# Substitutions in a nanobody designed against a TfoX C-terminal domain-containing protein

Target, a TfoX C-terminal domain-containing protein from Planctomycetota: MPDDCTPIAQLRNLGVACERDLNAVQIYTLGDIKELGIEKTFEVLMLGRIARGARHRNGGGTTFNAVYLYALYGAVHDIDWRAIPDVKKSRFKELTARMRKEHGS

Starting nanobody (VHH): QVKLQESGGGLVQPGESLTLSCAVSVRIAWLNSVGWYRQAPGKQREMVASINAIGITTYLDSVKGRFTVSRDNTKNTVKLQMNSLKPEDTAIYYCNAKDRLEGIDYDYWGQGTQVTVSS

A model of the two together, with the target as the first chain:
């Protein structure tokens, strides 16, 4: 189990690209994710990427992709993102749909 | 709680420039918006400039083109560059931060810094 000082790129499901994006919004460690919470971390990550000009080829819908929430949940619980509980996946899909409405178009 | 401390206010002549700075006690990238309000004697507090989490800036119409809001995430500071100052810009300027956490809106204020523009 990684400790709270563990850098982002050393966490399960997360790599150097995710670390760059999270560091750009002042999230550096597992402890920062735990302090902010998974859902707020996801929101800050996605909004930070938008601020830096992130775009998807087919539009902004992929900016709030639930797979990033699966990855964050798994990083905190040390679980492969493909194996997180189905009830959590469903909740995260609902959350990302709501966030697209709040911040989208 | 989020603490905000303004600096850089003072007395200037019309047409001069002034830079306000605001030290923020938390990581400003985590906040929904940061910015500046002002209140002149006998008037209501009004938004002057803000920058939100996605980098969109909003300005009071009377300051557009003269004022620029910016933030520095590494220094946890928010700045307001005020150019071409006019007597009507005289006010107490307040740093403001807004956050939304678990469906609750939070609004934070500094104590203010005086800006006086006189002939």
């Amino acid at each position: 189990m990684p400790d709270d000082c563990t850098p982002i790129a050393q966490l399960r499901n997360l790599g150097v690209a995710c670390e760059r994006d999270l560091n750009a919004v002042q999230i550096y460690t597992l402890g920062d994710i735990k302090e902010l919470g998974i859902e707020k971390t996801f929101e800050v990550l996605m909004l930070g990427r938008i601020a830096r000009g992130a775009r998807h080829r087919n539009g902004g819908g992929t900016t709030f992709n639930a797979v990033y929430l699966y990855a964050l949940y798994g990083a905190v619980h040390d679980i492969d993102w493909r194996a997180i509980p189905d009830v959590k996946k469903s909740r995260f899909k609902e959350l990302t749909a709501r966030m697209r409405k709040e911040h989208g178009s | 709680q989020v603490k905000l401390q303004e600096s850089g206010g003072g007395l200037v002549q019309p047409g001069e420039s002034l830079t306000l700075s605001c030290a923020v006690s938390v990581r400003i990238a985590w906040l929904n918006s940061v910015g500046w309000y002002r209140q002149a004697p006998g008037k209501q507090r009004e938004m002057v400039a803000s920058i939100n989490a996605i980098g969109i800036t909003t300005y009071l119409d009377s300051v557009k083109g003269r004022f620029t809001v910016s933030r520095d995430n590494t220094k946890n500071t928010v700045k307001l560059q005020m150019n071409s100052l006019k007597p009507e810009d005289t006010a107490i300027y307040y740093c403001n931060a807004k956050d939304r956490l678990e469906g609750i809106d939070y609004d934070y204020w500094g104590q203010g810094t005086q800006v006086t523009v006189s002939s």

The site on the target comprised a loop containing Gln26 and Ile27 and the neighbouring helical surface, which presented hydrophobic residues (Val25, Leu36, Val44, Leu47, Ile50) among charged ones (Asp32, Glu39, Lys40, Glu43). In the starting binder, CDR1 lay against the loop, CDR2 met Leu47 and Ile50, and CDR3 faced Lys40. Residues are numbered sequentially along each chain, without an antibody numbering scheme. All structures and outcomes below are predictions from a structural model, plausible but unverified by experiment.

## 1. A29F

The first round tested A29F in CDR1, and the variant underperformed the starting design in silico. The binder's Ala29 had rested against the target's Val25 and Gln26, with a backbone hydrogen bond to the latter. With phenylalanine, no reliable binding arrangement emerged, perhaps because a ring was too bulky so close to the target loop. The starting design remained the running best.

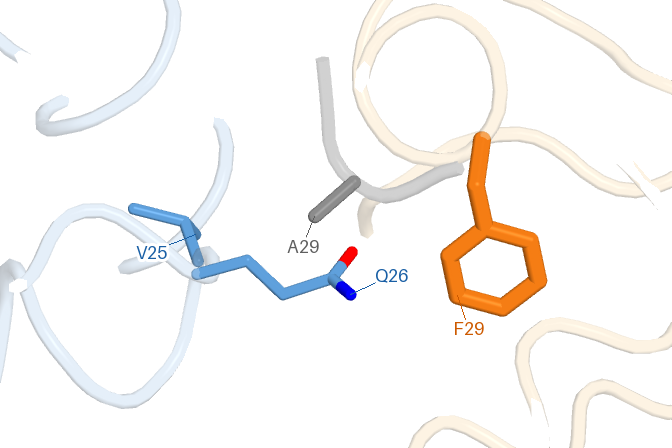
A29F overlaid on the earlier pose beside target Val25 and Gln26, with the old side chain gray, the new one orange and target residues blue. Only one of the repeated predictions is pictured each time, with dashes for its possible hydrogen bonds; only those that persist from model to model count as bonds in the text.

## 2. A29Y and W30L

The CDR1 pair A29Y and W30L came out behind in the prediction and was discarded. The binder's Trp30 had hydrogen-bonded to the target backbone at Val25 and Gln26 while lying against Gln26, Ile27, Asp32, Glu35 and Leu36. Leucine lacks both the broad indole face and its NH donor, and tyrosine again put a ring at position 29. Either change could have accounted for the variant's uncertain placement.

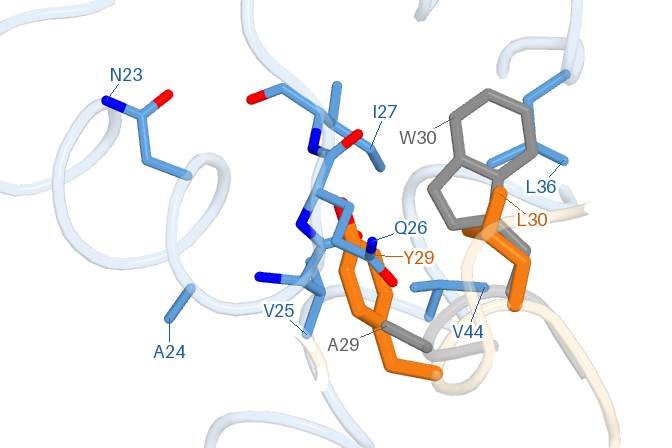
W30L and A29Y overlaid on the earlier pose, near target Val25, Gln26, Ile27 and Leu36.

## 3. T57I and L101I

Combining T57I in CDR2 with L101I in CDR3 gave a design that outperformed the running best in silico, and both were carried forward. Binder position 57 had no persistent contact with the target before or after. Leu101 had leaned on the target's Lys40, whereas Ile101 made no lasting contact, and hydrogen bonds from the binder's Ile28 backbone and Asn76 to target Gln26 also disappeared. The contacts thus did not explain the gain, and neither substitution could be credited alone.

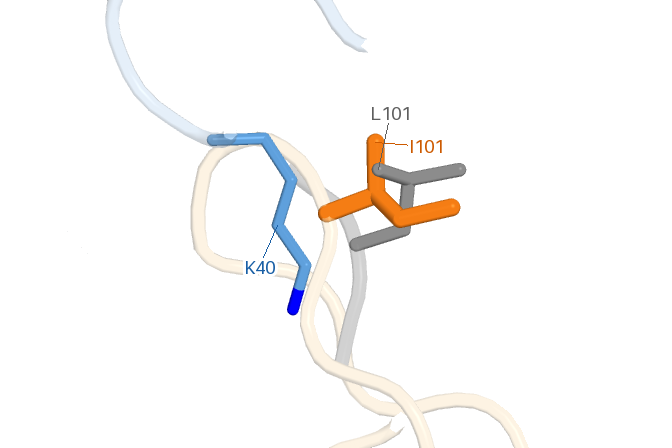
L101I shown with target Lys40.

## 4. I54F and D99P

The calculation strongly disfavored I54F in CDR2 together with D99P in CDR3. The binder's Ile54 had sat against the target's Leu47 and Ile50, and its Asp99 had formed a salt bridge with target Lys40. The variant could not be placed with confidence. Phenylalanine may have fitted the aliphatic patch poorly, or proline may have distorted CDR3 while removing a polar partner for the lysine. Neither was retained.

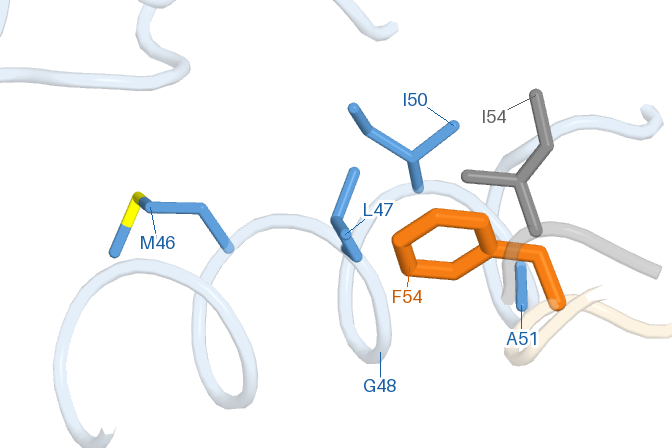
I54F overlaid on the earlier pose, near target Leu47, Ile50 and Ala51.

## 5. W30F and I54T

W30F in CDR1, paired with I54T in CDR2, fell far behind in the prediction. In the running best, the binder's Trp30 supplemented its original contacts with a backbone hydrogen bond to target Lys40. Phenylalanine kept an aromatic ring but no side-chain donor, while threonine offered less hydrophobic surface to the target's Leu47 and Ile50. Weakening two contact regions together may explain why the model settled on no dependable complex.

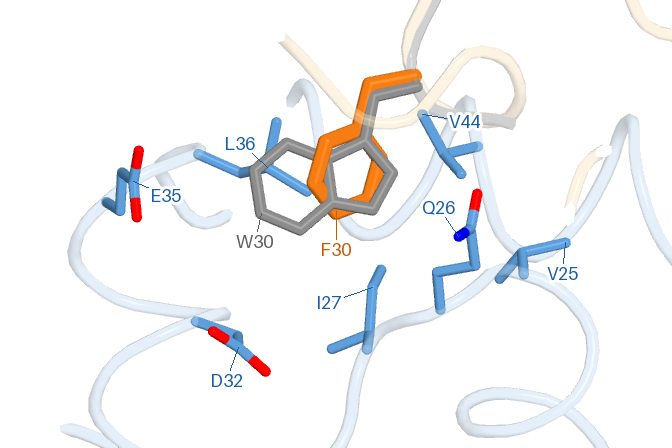
W30F overlaid on the earlier pose, among target Val25, Gln26, Ile27, Leu36 and Val44.

## 6. N32Y

The CDR1 substitution N32Y was disfavored by the calculation and was dropped. The binder's Asn32 had hydrogen-bonded to the target's Lys40, whereas tyrosine lay against target His103 instead. The new contact apparently did not compensate, suggesting that a short amide was better placed to engage the lysine.

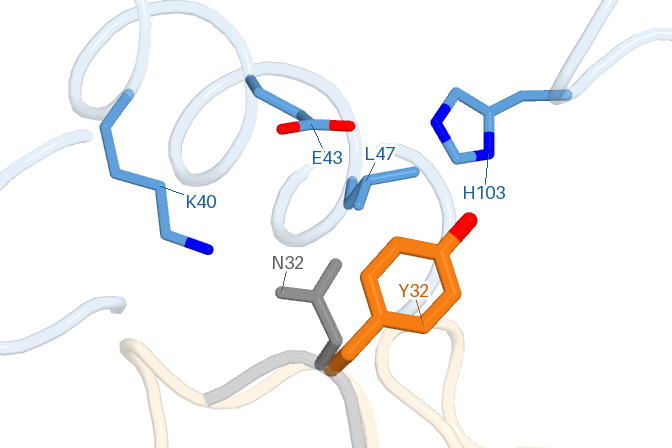
N32Y shown with target Lys40, Glu43, Leu47 and His103.

## 7. A29V

With A29V in CDR1, the design came out ahead in the prediction and became the running best. Like alanine, valine nestled against the target's Val25 and Gln26, although the backbone hydrogen bond to Gln26 was lost. The binder's Trp30 also gave up its hydrogen bond to the Gln26 backbone and its contacts with target Asp32 and Glu35. A modest increase in hydrophobic bulk may have improved the fit enough to outweigh these losses.

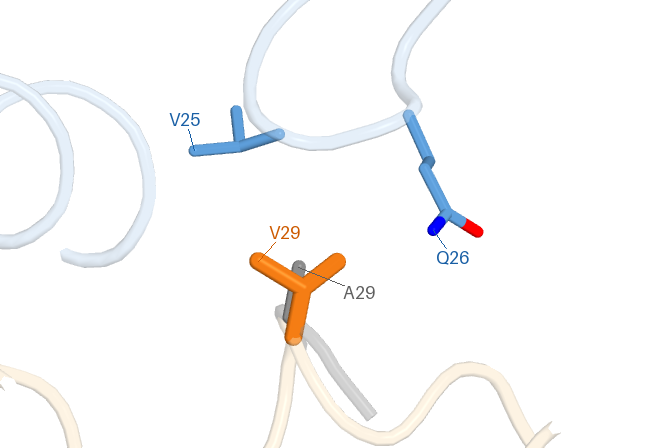
A29V shown with target Val25 and Gln26.

## 8. E102I

E102I, in CDR3, underperformed in silico and was not kept. The binder's Glu102 had only grazed the target's Glu39, whereas isoleucine made firmer contact with it. The binder's Arg100 also ceased to lie near the like-charged target Arg98. Both changes looked beneficial, so the contacts left the outcome unexplained, although a hydrophobic side chain may have been ill-suited to these charged surroundings.

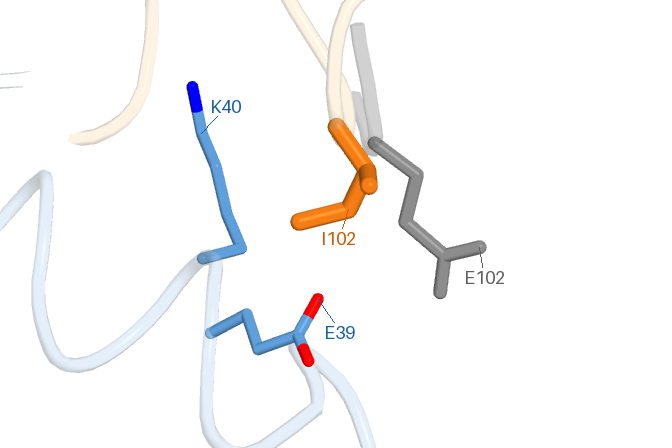
E102I shown with target Glu39 and Lys40.

## 9. R100S

The prediction placed the CDR3 substitution R100S far behind the running best. The binder's Arg100 had made a backbone hydrogen bond to target Lys40 and, despite the nearby target Arg98, a salt bridge with the target's Glu102. Serine yielded no trustworthy binding geometry. It has neither the reach nor the charge of arginine, and both losses may have mattered.

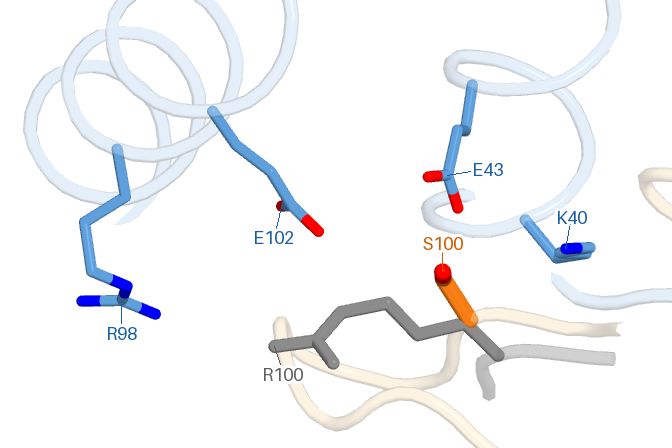
R100S shown with target Lys40, Glu43, Arg98 and Glu102.

## 10. R100K and E102D

Two conservative CDR3 substitutions, R100K and E102D, together underperformed in silico. Lysine preserved the backbone hydrogen bond to target Lys40 and the salt bridge with target Glu102, and it avoided target Arg98. The binder's new Asp102, however, brought its negative charge close to the target's Glu39, which glutamate had only brushed. Repulsion there was a possible cause, though a cost from lysine could not be excluded. Both were discarded.

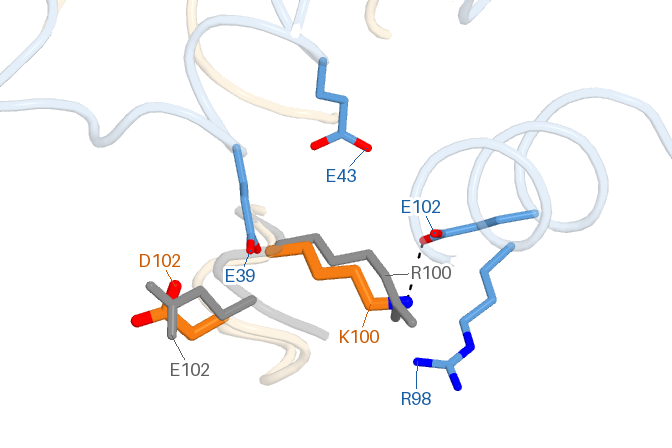
R100K and E102D shown with target Glu39, Glu43, Arg98 and Glu102.

## 11. R100H

R100H in CDR3 was heavily disfavored by the calculation. Histidine made only glancing contact with the target's Lys40, Glu43 and Glu102, sustaining neither the backbone hydrogen bond nor the salt bridge. The binder's Trp30 also lost contact with target Gln26. A shorter, largely neutral ring seemed unable to hold CDR3 against the target as arginine had.

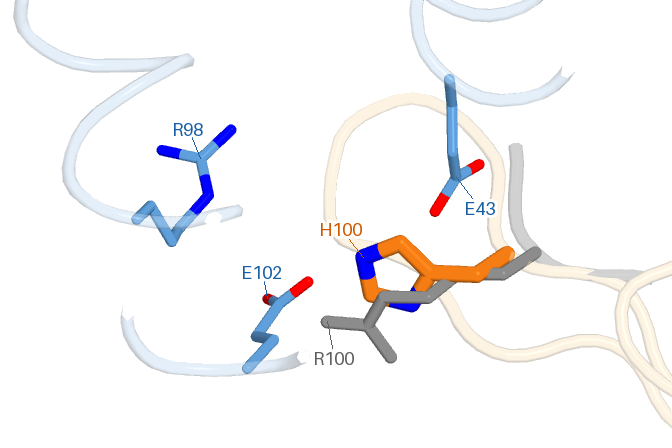
R100H shown with target Glu43, Arg98 and Glu102.

## 12. R27N

R27N, in CDR1, underperformed the running best by a wide margin in silico. The binder's Arg27 had lain along target Gln26, hydrogen-bonded to its backbone and formed a salt bridge with target Asp32. With asparagine, the binder's position became uncertain. The short amide was probably unable to reproduce the reach of arginine along the loop, and it carried no charge.

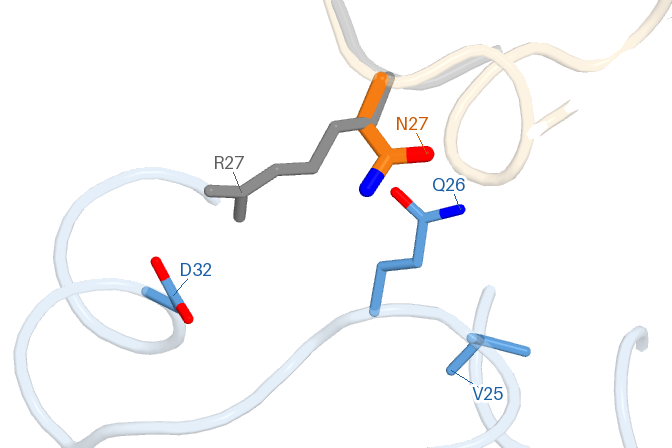
R27N overlaid on the earlier pose, near target Val25, Gln26 and Asp32.

## 13. W30G and R100L

The combination of W30G in CDR1 and R100L in CDR3 came out far behind in the prediction. Glycine removed the binder's indole, which by then lay against the target's Gln26, Ile27, Leu36 and Val44 and hydrogen-bonded to the Val25 backbone. Leucine removed the charge that had paired with target Glu102. No convincing complex was obtained, plausibly because both loops lost side-chain contacts at once.

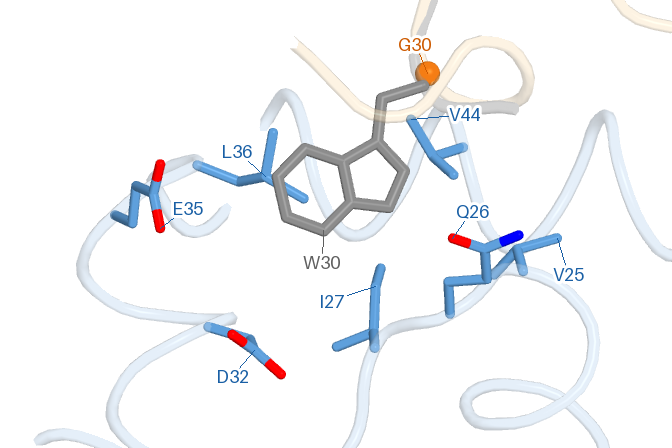
W30G overlaid on the earlier pose, among target Val25, Gln26, Ile27, Leu36 and Val44.

## 14. D99N

The calculation favored D99N in CDR3, and the substitution joined the running best. The salt bridge from the binder's Asp99 to target Lys40 became a hydrogen bond from Asn99, and the binder's Asn32 gained a hydrogen bond to target Glu43. Because Lys40 is flanked by Glu39 and Glu43, a neutral amide may have engaged the lysine without bringing more negative charge to an acidic neighbourhood.

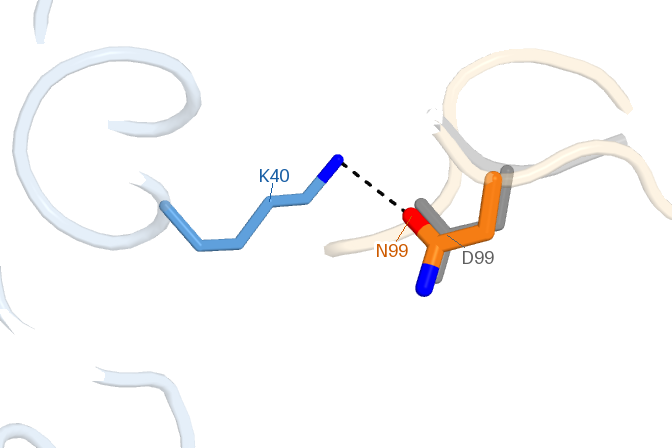
D99N shown with target Lys40.

## 15. R27H and I54T

R27H in CDR1 with I54T in CDR2 came out behind in the prediction, and neither was adopted. The binder's Arg27, by now without its salt bridge, had hydrogen-bonded to the backbone of target Gln26; histidine still touched and hydrogen-bonded to that residue, but no longer to its backbone. Thr54 kept the target's Leu47 and Ile50 but missed Ala51, which isoleucine had reached, and the binder's Trp30 lost target Val44. Reduced hydrophobic contact may have contributed, but the two substitutions could not be separated.

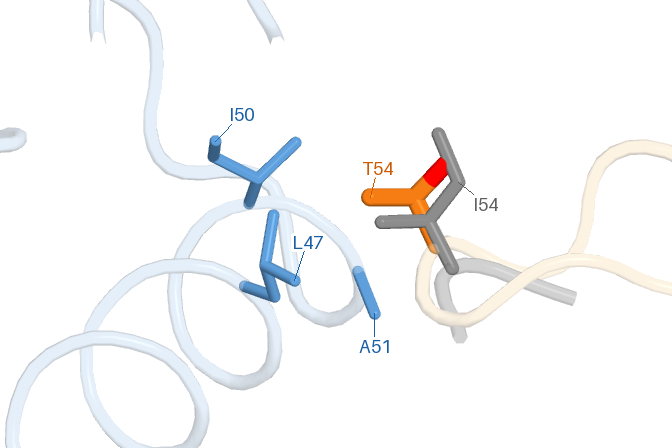
I54T shown with target Leu47, Ile50 and Ala51.

## 16. R100L and E102D

In silico, the CDR3 pair R100L and E102D underperformed the running best. The binder's Leu100 retained the backbone hydrogen bond to target Lys40 but could not form the salt bridge with target Glu102. At binder position 102, glutamate and aspartate alike now lay near the target's Glu39, so that repulsion went unrelieved. The missing salt bridge was the clearest difference, although the pair did not isolate it.

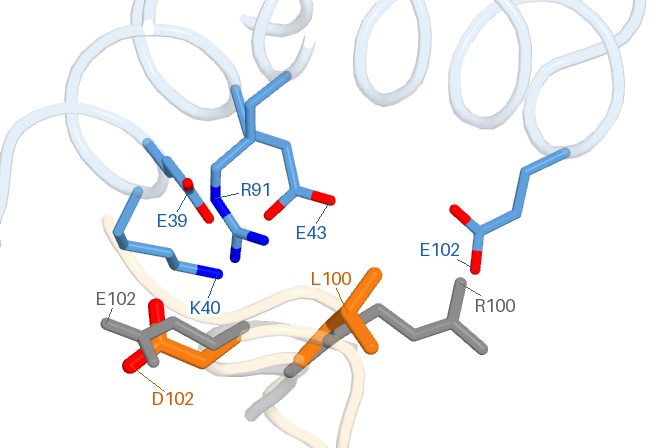
R100L and E102D shown with target Glu39, Lys40, Glu43, Arg91 and Glu102.

## 17. V29Y

V29Y in CDR1 was strongly disfavored by the calculation. Tyrosine still contacted the target's Val25 and Gln26, as valine had, but the binder's Trp30 lost target Val44 and its Asn32 lost the hydrogen bond to target Glu43. The ring appeared to be accommodated at its neighbours' expense, consistent with the earlier aromatic substitutions at this position.

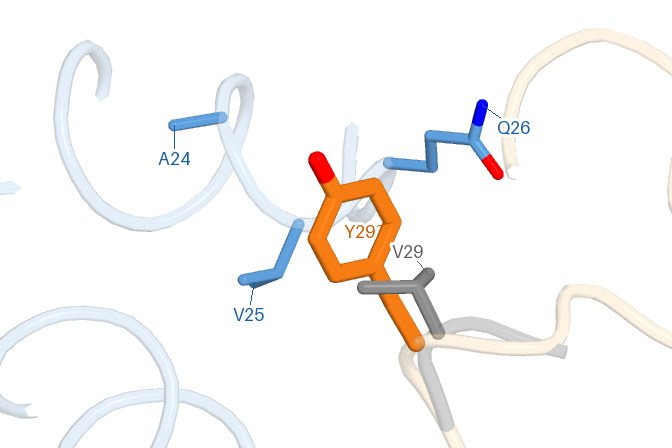
V29Y shown with target Ala24, Val25 and Gln26.

## 18. R27Q and W30V

Introducing R27Q and W30V into CDR1 left the design far behind in the prediction, without a well-defined placement on the target. Glutamine shortened and neutralized the binder side chain that had hydrogen-bonded to the backbone of target Gln26. Valine could neither donate a side-chain hydrogen bond to target Val25 nor, presumably, span Ile27, Leu36 and Val44 as tryptophan had. Their separate contributions remained unknown.

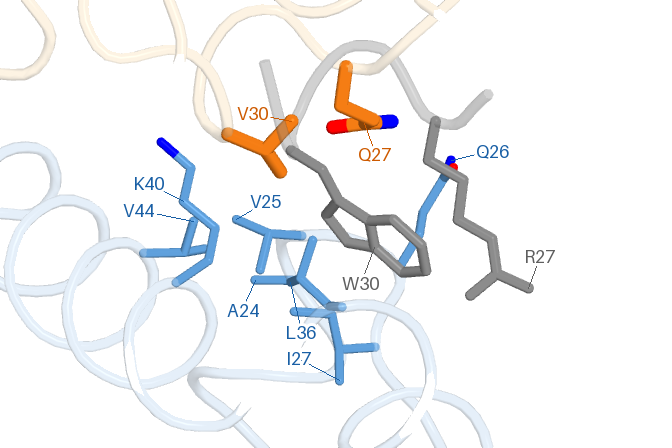
W30V and R27Q overlaid on the earlier pose, near target Val25, Gln26, Ile27, Leu36 and Val44.

## 19. R100L

Tested alone, R100L in CDR3 underperformed in silico and was not retained. The binder's backbone hydrogen bond to target Lys40 again survived, while the salt bridge with target Glu102 was lost. Leucine therefore carried a cost without E102D, supporting the inference that the charge of arginine contributed to predicted binding.

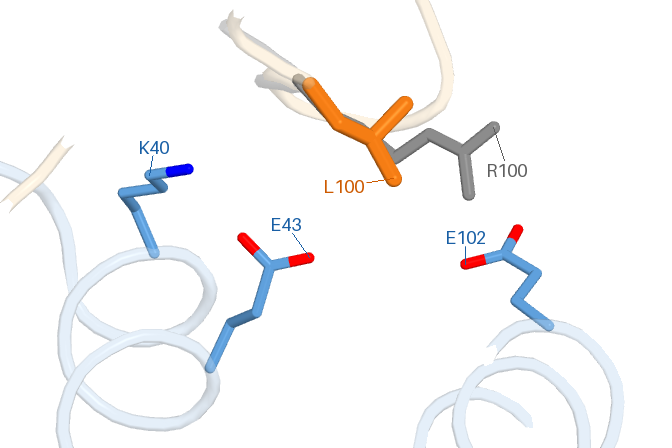
R100L shown with target Lys40, Glu43 and Glu102.

## The overall best design

The best design was the one reached in round 14, carrying A29V, T57I, D99N and L101I. It far outperformed the starting nanobody in silico, although its interface was predicted with only moderate confidence.

Final sequence: QVKLQESGGGLVQPGESLTLSCAVSVRIVWLNSVGWYRQAPGKQREMVASINAIGIITYLDSVKGRFTVSRDNTKNTVKLQMNSLKPEDTAIYYCNAKNRIEGIDYDYWGQGTQVTVSS

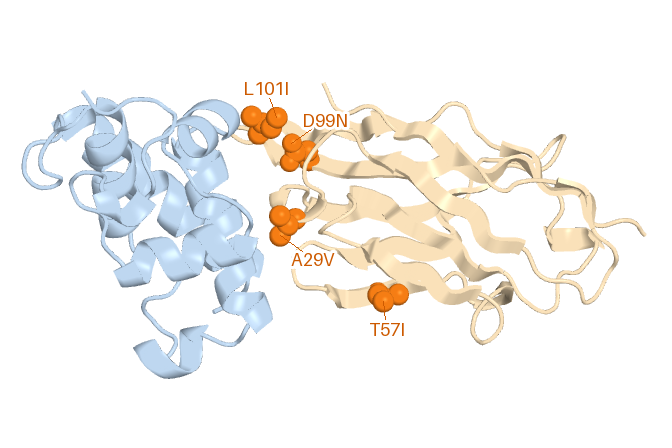
The whole final complex, with the target pale blue, the binder pale orange and the side chains that differ from the start as orange spheres.

## What the target wanted from a binder

At the target loop, the predictions favored a long basic side chain, Arg27, against Gln26 and a compact hydrophobic one, Val29, against Val25 and Gln26. The binder's Trp30 spanned target Ile27, Leu36 and Val44 while hydrogen-bonding to the Val25 backbone, and its Ala53 and Ile54 covered the aliphatic patch around target Leu47. Every replacement of Trp30 or Ile54 was disfavored, but always alongside another substitution, so the case for these residues was less direct.

Around the target's Lys40, the predictions favored short neutral amides at binder positions 32 and 99, with Arg100 contacting Lys40 through its backbone and target Glu102 through its charge. The binder's Glu102 was preferred to isoleucine despite lying near target Glu39, while Ile57 and Ile101 were favored as a pair for reasons the contacts did not reveal.

The predictions argued against aromatic rings at binder position 29, tyrosine at 32, a short amide at 27 and uncharged residues at 100, especially serine and histidine. Overall, they favored closely fitted hydrophobic side chains on the target's nonpolar patches, neutral hydrogen-bonding groups where its charges were mixed, and a long positive side chain reaching its Glu102.